Target, dihydrodipicolinate reductase from Gemmobacter (possibly a single domain of it): MRIVRHATRPALTALVALLPGAAWAEDRPALSAEAFEALTEGRIMDHFEAGGRYGAEEYLPGRRVIWQDAEGCMTGRWFEAGGLICFVYDGQEGSWCWTYHPDAEGLTARLDGDPAARPILLRPSALPLSCPQESPLS

Starting design, a 72-residue minibinder: QRPITAREIYDELKEIMREVRRESGPGLSVRDLQLLIRKLVKAFANGEMSAEEVLELFRRQVELFERAARAQ

Co-folded model of the target and the binder:
């Protein structure tokens, strides 16, 4: 016997009121690599910090990426390591690793999976990437 | 004894960044720290700065970022 809780809306309201407000404002569970891939492949995601757009990433088949910011465009790839989604870029040393969390409008990224890191917000872009020098496609 | 590599400098700067983030919390810009690390590692790899110069400049710039974040 159970289920009666579904029928008692006042109890559901009380349970919602008991949930920490932080749970609704905090990150949802981190995406697996496969879920991240399914949500991003074929898209361009604008990146925002503190409300300011600072770059965009295009996610290509084969876990390849093109990153564009004020410094220009970089090609790279991503892979899963240690439960994180890690990016390396051609001509750069090291990797940058994140967790990605669904939110109401796209994704929230946390550097190193650190919930205290300032959030980076990813939002779908309707515009193609633009490089300051506009390198031709080869 | 082998020379320090650009990857080892990168790793050290990332560790310092993690320490600073633990102490200062979410007030520090992820974008600014990433860009600073990218530029300093490139300067080291290109022979434009020594490892000591990179570490010293990184710590100084991070202190300035912390000061600016507290002033906001």
């Amino acid at each position: 016997m159970r289920i009666v809780r579904h029928a008692t809306r006042p109890a559901l309201t009380a349970l919602v009121a008991l949930l920490p407000g932080a749970a609704w404002a905090e990150d949802r569970p981190a995406l697996s690599a496969e879920a991240f891939e399914a949500l991003t492949e074929g898209r361009i995601m604008d990146h925002f910090e503190a409300g300011g757009r600072y770059g965009a990433e295009e996610y290509l088949p084969g876990r390849r990426v093109i990153w564009q910011d004020a410094e220009g465009c970089m090609t790279g790839r991503w892979f899963e390591a240690g439960g994180l989604i890690c990016f390396v870029y051609d001509g750069q040393e090291g990797s940058w690793c994140w967790t990605y969390h669904p939110d109401a409008e796209g994704l929230t990224a946390r550097l190193d999976g650190d919930p205290a890191a300032r959030p980076i917000l990813l939002r779908p872009s309707a515009l193609p990437l633009s490089c300051p020098q506009e390198s031709p496609l080869s | 004894q082998r020379p320090i590599t650009a990857r080892e400098i990168y790793d050290e700067l990332k560790e310092i960044m993690r320490e600073v983030r633990r102490e200062s919390g979410p007030g520090l810009s992820v974008r600014d720290l990433q860009l600073l690390i990218r530029k300093l590692v490139k300067a080291f790899a290109n022979g434009e700065m020594s490892a000591e110069e990179v570490l010293e400049l990184f710590r100084r710039q991070v202190e300035l970022f912390e000061r600016a974040a507290r002033a906001q």

The target site combines strand residues, including Tyr54, Trp96, Trp98 and Leu111, with loops rich in acidic side chains, including Asp69, Glu71, Glu93, Asp112 and Asp114. The binder meets it with helices 1 and 2 and the loop between them. All structures and binding effects described here are computational predictions, with no experimental measurement behind them. Each trial modifies the template, meaning the best design so far, and is compared with it.

Trial 1 introduces R60A, and the variant is predicted to bind much worse than the starting design. Binder Arg60 lies in helix 3 and has no persistent contact with the target, so interface contacts do not explain the result. The arginine may support the binder's own fold or its charge complementarity to an acidic site.

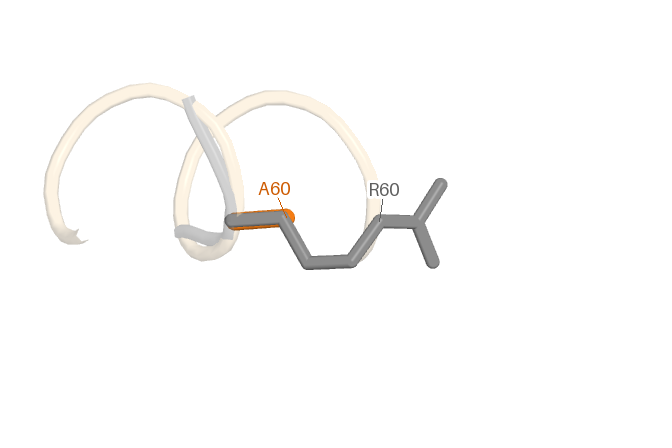
R60A, with no target residue near enough to draw; close-ups show old side chains in gray, new ones in orange and target residues in blue. In every panel, a dashed line is a polar contact in that particular model; the text counts only contacts that most of the models share.

Trial 2 combines M17L, L28T and I37T, giving much weaker predicted binding. In the template, Met17 of helix 1 and Ile37 of helix 2 both rest against target Trp96, and Met17 also reaches target Leu111. The binder's loop residue Leu28 only grazes target Arg118. No reliable bound arrangement emerges, perhaps because a branched leucine and a polar threonine cover the tryptophan poorly.

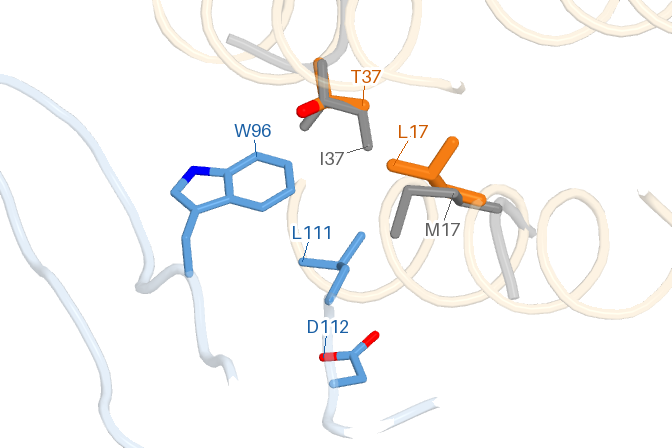
M17L and I37T beside target Trp96, Leu111 and Asp112.

Trial 3 makes the single substitution Y10F, which is predicted to bind much more tightly. Tyr10 in helix 1 lies against target Gly94 and Trp96 and hydrogen-bonds to the Ser95 backbone. Phenylalanine gives up that bond but contacts the whole target stretch from Glu93 to Trp96. Removing the hydroxyl plausibly lets the ring settle closer and avoids the cost of burying a polar group. This variant becomes the template.

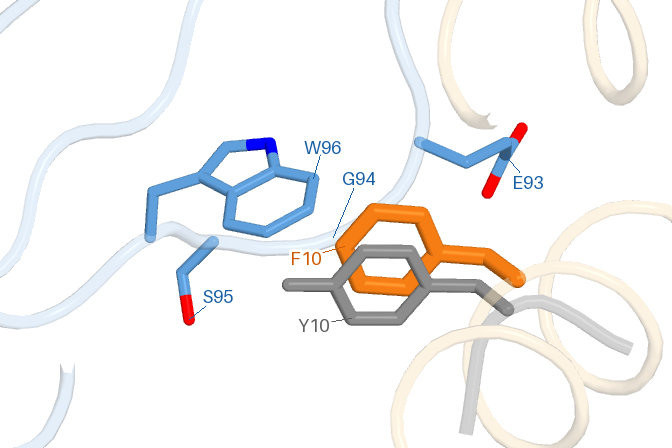
Y10F with target Glu93, Gly94, Ser95 and Trp96.

In trial 4, M17A, S29N and V30E together are predicted to bind far worse. Binder Ser29, in the loop, hydrogen-bonds to target Glu49, as does the backbone of Val30 in helix 2, whose side chain nestles among target Trp98, Leu111 and Ile120. The variant cannot be placed with confidence. Glutamate would bring a charge into that nonpolar patch while alanine withdraws Met17 from its edge, and either could contribute.

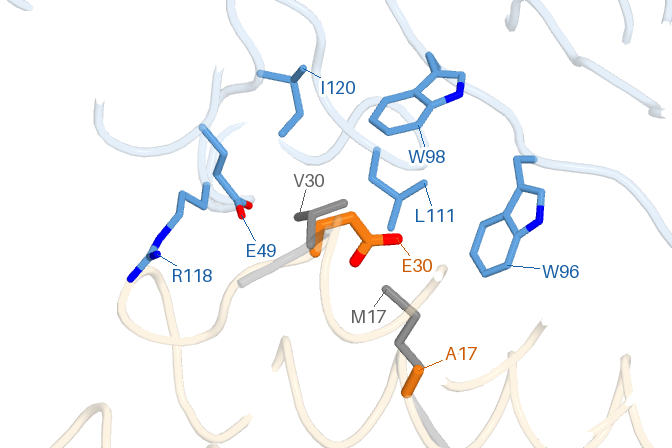
V30E and M17A near target Glu49, Trp96, Trp98, Leu111 and Ile120.

Trial 5 applies A6L, F10L and R21Y, all in helix 1, and predicted binding is much weaker. In the template, Ala6 touches target Glu93, and Arg21 contacts target Leu111 while forming salt bridges with Asp112 and Asp114. Leucine lacks the flat face that Phe10 presents to the target loop, and tyrosine cannot form salt bridges, but the effects cannot be separated.

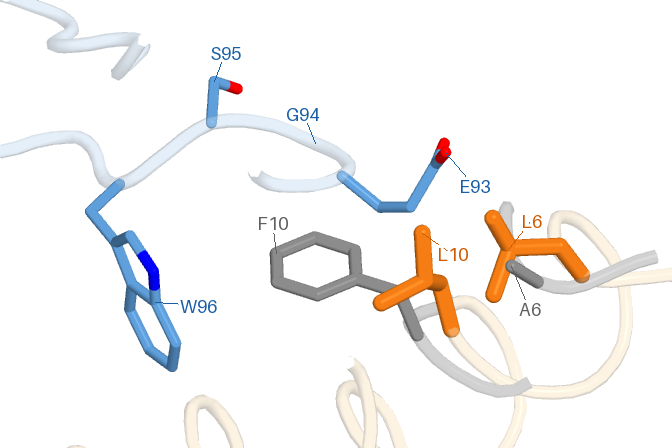
F10L and A6L along target residues Glu93 to Trp96.

With K14Q alone, the design in trial 6 is predicted to bind much more weakly. Lys14 of helix 1 lies across target Trp96 and donates a hydrogen bond to the Ser95 backbone. Glutamine can also donate hydrogen bonds, yet the model finds no convincing complex. This suggests that lysine's reach or positive charge matters beside the aromatic ring.

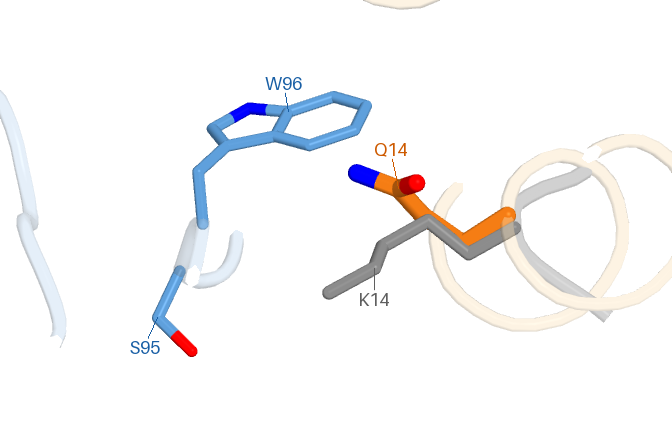
K14Q next to target Ser95 and Trp96.

Trial 7 tests K14R, L28A and L35M, a set predicted to bind much worse. Arginine keeps the charge of binder Lys14, but its broad, planar tip may fit less well against target Ser95 and Trp96. Binder Leu28 and Leu35 (helix 2) merely brush target Arg118 and Glu71, respectively. Position 14 is therefore a reasonable suspect, although the leucines could matter within the binder.

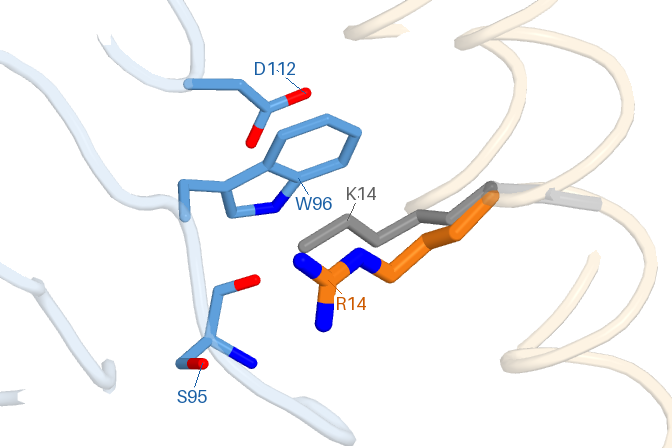
K14R with target Ser95, Trp96 and Asp112.

The substitutions in trial 8 are F10L, R31L and V41Y, and the result is far weaker predicted binding. In helix 2, Arg31 leans on target Tyr54 and bonds through its backbone to Glu49, while Val41 touches target Glu93. The variant removes a positive charge, adds bulk beside the target loop and loses the Phe10 ring. F10L recurs from trial 5 but is not isolated in either case.

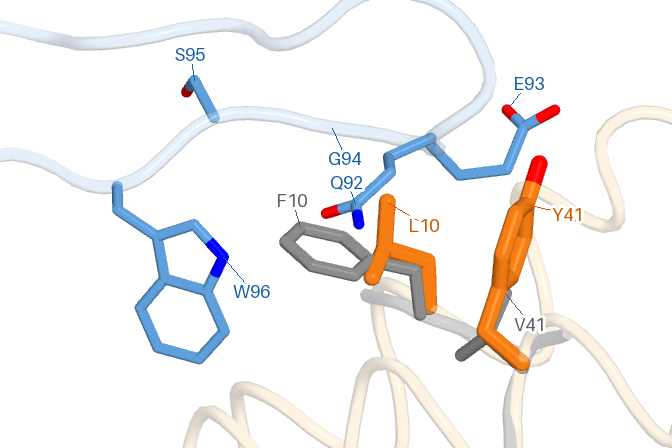
F10L and V41Y around target residues Gln92 to Trp96.

Trial 9 introduces A6R and is predicted to bind about as well as the template. Binder Arg6 keeps the contact with target Glu93 and adds a salt bridge to it. Binder Arg31 and Arg38 also gain salt bridges, to target Asp69 and Glu71, but Met17, Arg38 and Lys39 lose packing against target Trp96, Met74 and Glu71, respectively. Gains and losses may cancel, and the substitution is not carried forward.

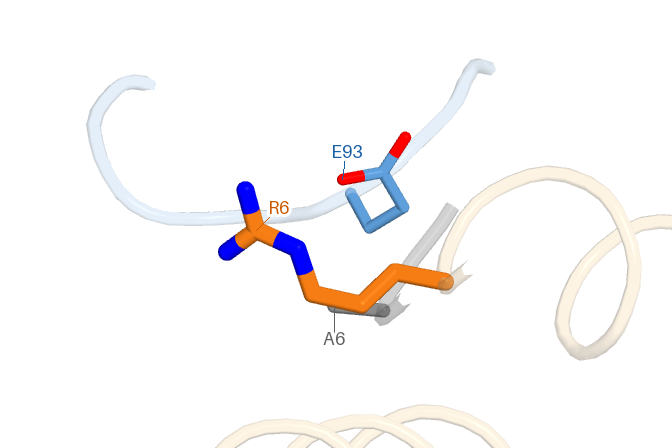
A6R beside target Glu93.

For trial 10, R18Q, Q34L and L35V give a design predicted to bind much worse. Arg18 in helix 1 pairs with target Asp112, a salt bridge that neutral glutamine cannot make. Gln34 in helix 2 lies against both target Trp96 and Trp98, where leucine would alter shape and polarity. Valine at the marginal position 35 is also less favorable in a helix than leucine. Any of these may be responsible.

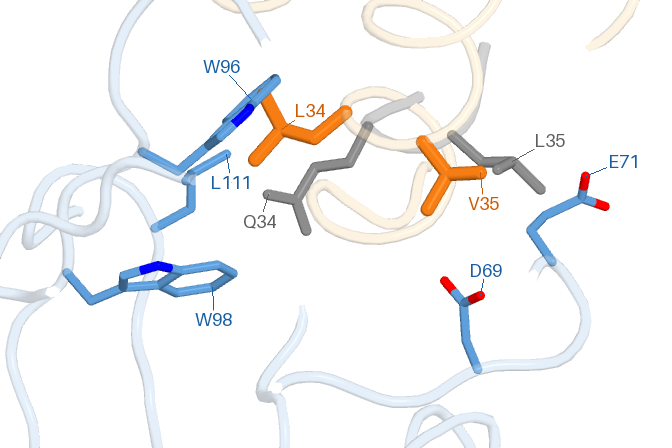
Q34L and L35V near target Asp69, Glu71, Trp96 and Trp98.

Trial 11 brings in F10W, G25F and Q34W, and the variant is predicted to bind far more weakly. Binder Gly25, late in helix 1, makes only glancing contact with target Ala116, whereas Phe10 and Gln34 already sit against target Trp96. All three side chains grow, so crowding could explain why no dependable complex is obtained.

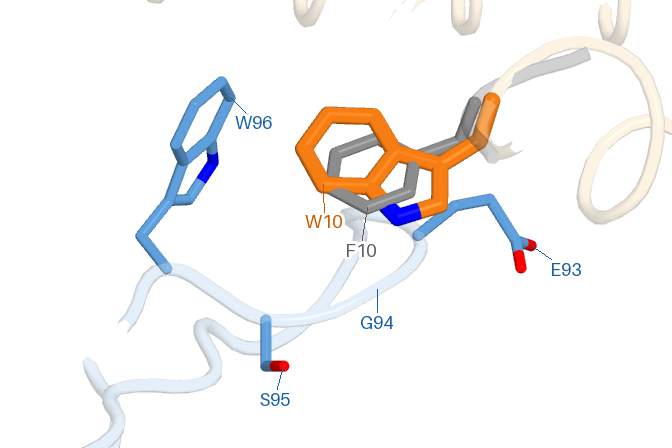
F10W against target Glu93, Gly94, Ser95 and Trp96.

A6Y, the only substitution in trial 12, is predicted to make binding much worse. Both alanine and arginine at this binder position contact target Glu93, with similar outcomes, so size alone is an unlikely cause. A rigid ring may be unable to bend away from the target loop as a flexible arginine can.

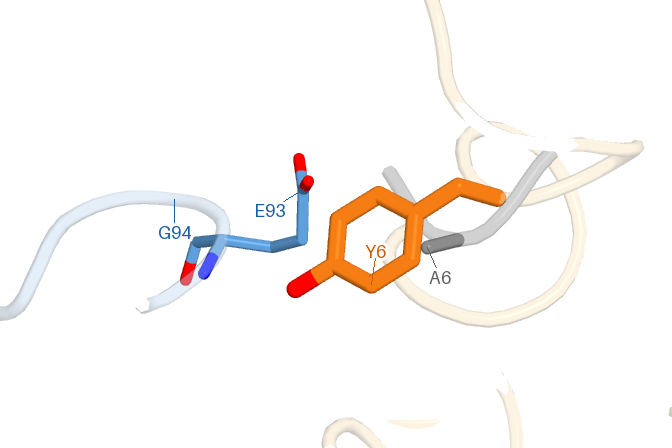
A6Y with target Glu93 and Gly94.

Trial 13 examines Q34F, for which predicted binding is much weaker. An aromatic ring might seem a natural partner for target Trp96 and Trp98, which binder Gln34 contacts, but the variant has no well-defined bound position. Together with the leucine and tryptophan variants, this suggests that the space suits a slender, polar-tipped side chain.

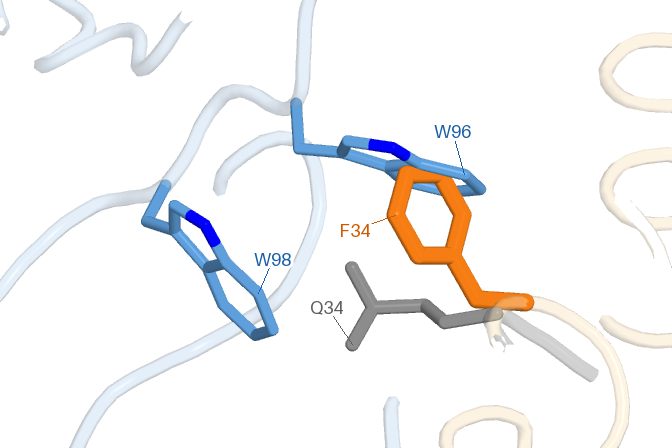
Q34F beside target Trp96 and Trp98.

In trial 14, the combination of L28Y, V30E and R31W is predicted to bind much worse. These substitutions cluster at the start of helix 2, where the binder backbone bonds to target Glu49. As in trial 4, glutamate faces the nonpolar target residues Trp98, Leu111 and Ile120, and the two new rings may further disturb the turn.

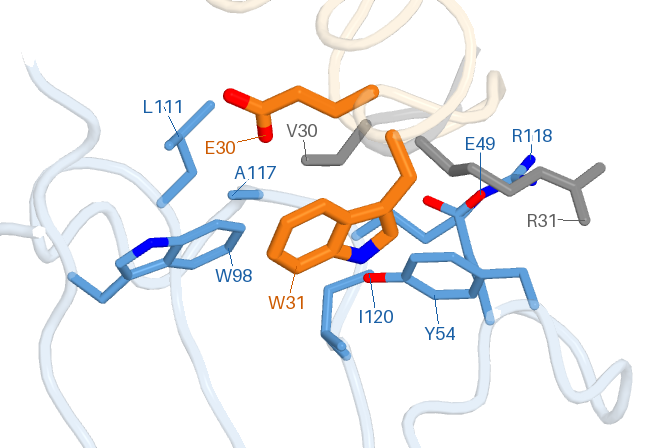
V30E and R31W among target Glu49, Tyr54, Trp98, Leu111 and Ile120.

Trial 15 makes K39V, and the design is predicted to bind far more weakly. Lys39 in helix 2 lies against target Glu71 and forms a salt bridge with it. Valine is too short and uncharged to reproduce this, and its branching close to the backbone may also destabilize the helix.

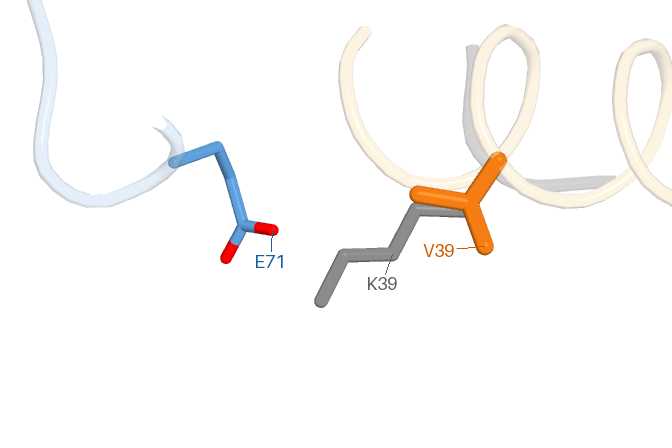
K39V near target Glu71.

Trial 16 joins K14A, R21I and R31T, with much worse predicted binding. The binder loses three positive charges facing an acidic surface. The side chains removed are those that engage target Ser95 and Trp96, Asp112 and Asp114, and Tyr54, respectively. Loss of Lys14 could be sufficient, given trial 6, so little can be concluded about the other two.

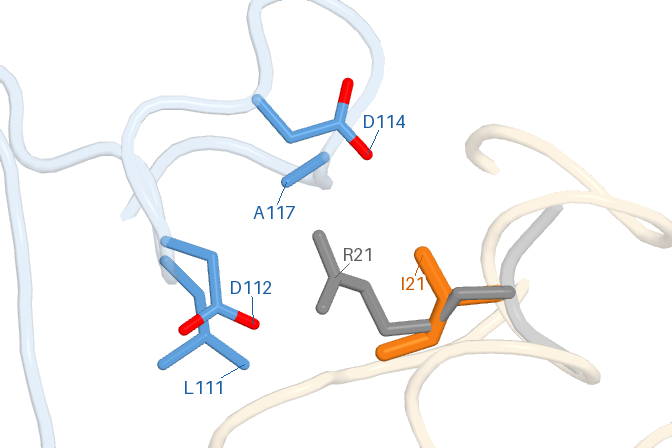
R21I with target Leu111, Asp112, Asp114 and Ala117.

The trial 17 variant carries R7D, K14V and L28T and is predicted to bind much more weakly. Arg7 in helix 1 touches target Gly94, and aspartate would put a negative charge close to target Glu93. Valine probably cannot reach the target Ser95 backbone as Lys14 does, and has no side-chain donor. The role of the peripheral binder position 28 remains unresolved.

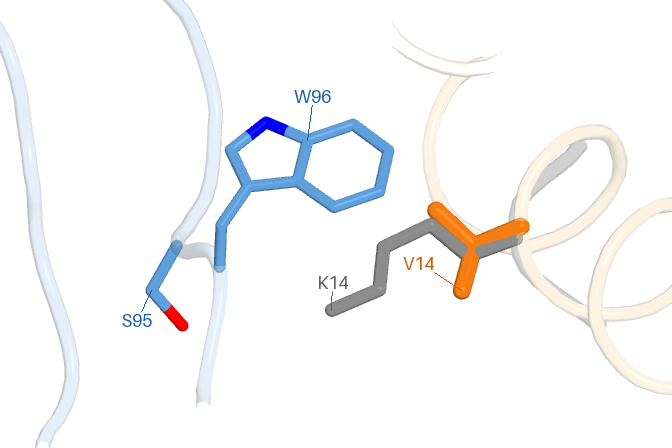
K14V next to target Ser95 and Trp96.

Trial 18 combines R21I, G27R and A45K, and the design is predicted to bind more tightly. Binder Ile21 contacts target Ala117, replacing the arginine's salt bridges and its contact with Leu111. Arg27, at the end of helix 1, keeps the glycine's backbone hydrogen bond to target Arg118. Lys45 in helix 2 forms a salt bridge with target Glu93, where alanine had no lasting contact. Binder Arg38 and Lys39 lose packing against target Met74 and Glu71.

The new salt bridge and higher net positive charge may help, but no substitution can be credited individually. The Arg21 salt bridges appear dispensable in this combination. All three substitutions enter the template.

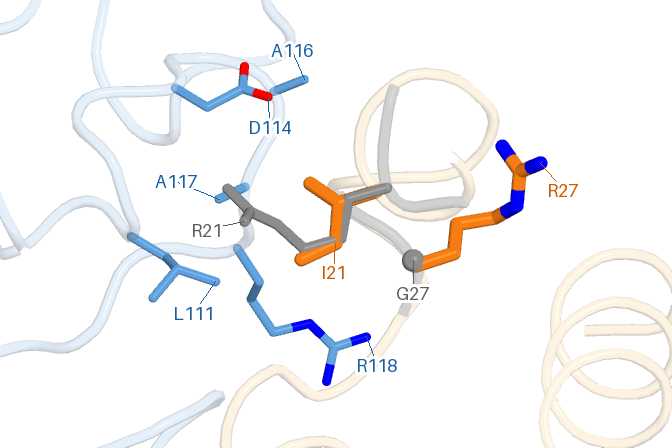
R21I and G27R near target Leu111, Asp114, Ala116, Ala117 and Arg118.

Trial 19 substitutes R27K and leaves predicted binding essentially unchanged. Binder Lys27 makes the same hydrogen bond to target Arg118 as arginine. That bond uses the binder backbone and the charge is conserved, which probably explains the tolerance. The template keeps Arg27.

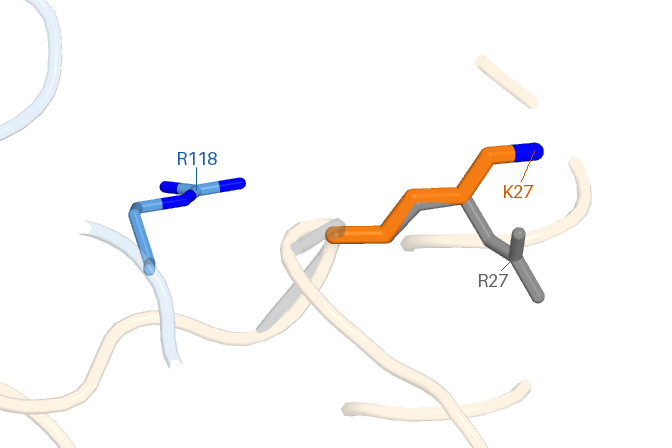
R27K beside target Arg118.

The best design overall comes from trial 18 and carries Y10F, R21I, G27R and A45K. It has a confidently modelled interface and is predicted to bind much better than the starting design.

Final design: QRPITAREIFDELKEIMREVIRESGPRLSVRDLQLLIRKLVKAFKNGEMSAEEVLELFRRQVELFERAARAQ

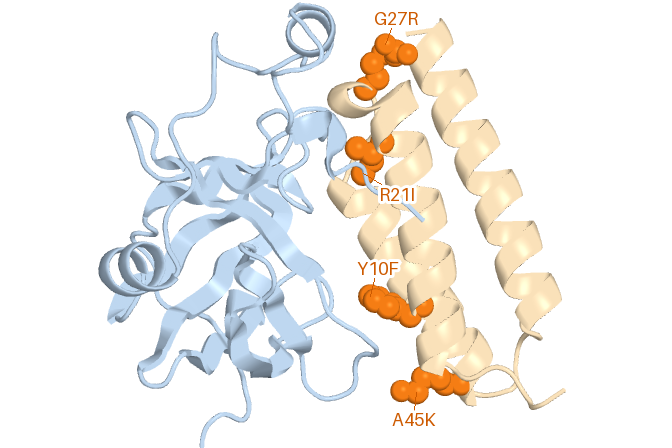
The final complex, with the target in pale blue, the binder in pale orange and side chains that differ from the start as orange spheres.

For this target, the predictions favor close, well-shaped coverage of Trp96, Trp98 and Leu111. On the binder, the clearest preferences are phenylalanine at position 10, lysine at 14 and glutamine at 34, each supported by a single substitution. Nonpolar Met17, Val30 and Ile37 complete this core, although they are varied only in combinations. Around the binder's loop, Ser29 and the backbones of residues 30 and 31 bond to target Glu49, and the backbones of 26 and 27 bond to target Arg118.

The predictions also favor a positively charged rim, with binder Arg18 facing target Asp112, Arg38 facing Asp69 and Glu71, and Lys45 facing Glu93, though an added salt bridge does not guarantee a gain. Binder Lys39 and Arg60 are best retained even though neither has a steady target contact in the final model. The models argue against aromatic rings at binder positions 6 and 34 and against replacing Lys14. Less directly, they also disfavor leucine or tryptophan at position 10 and acidic residues at 7 and 30.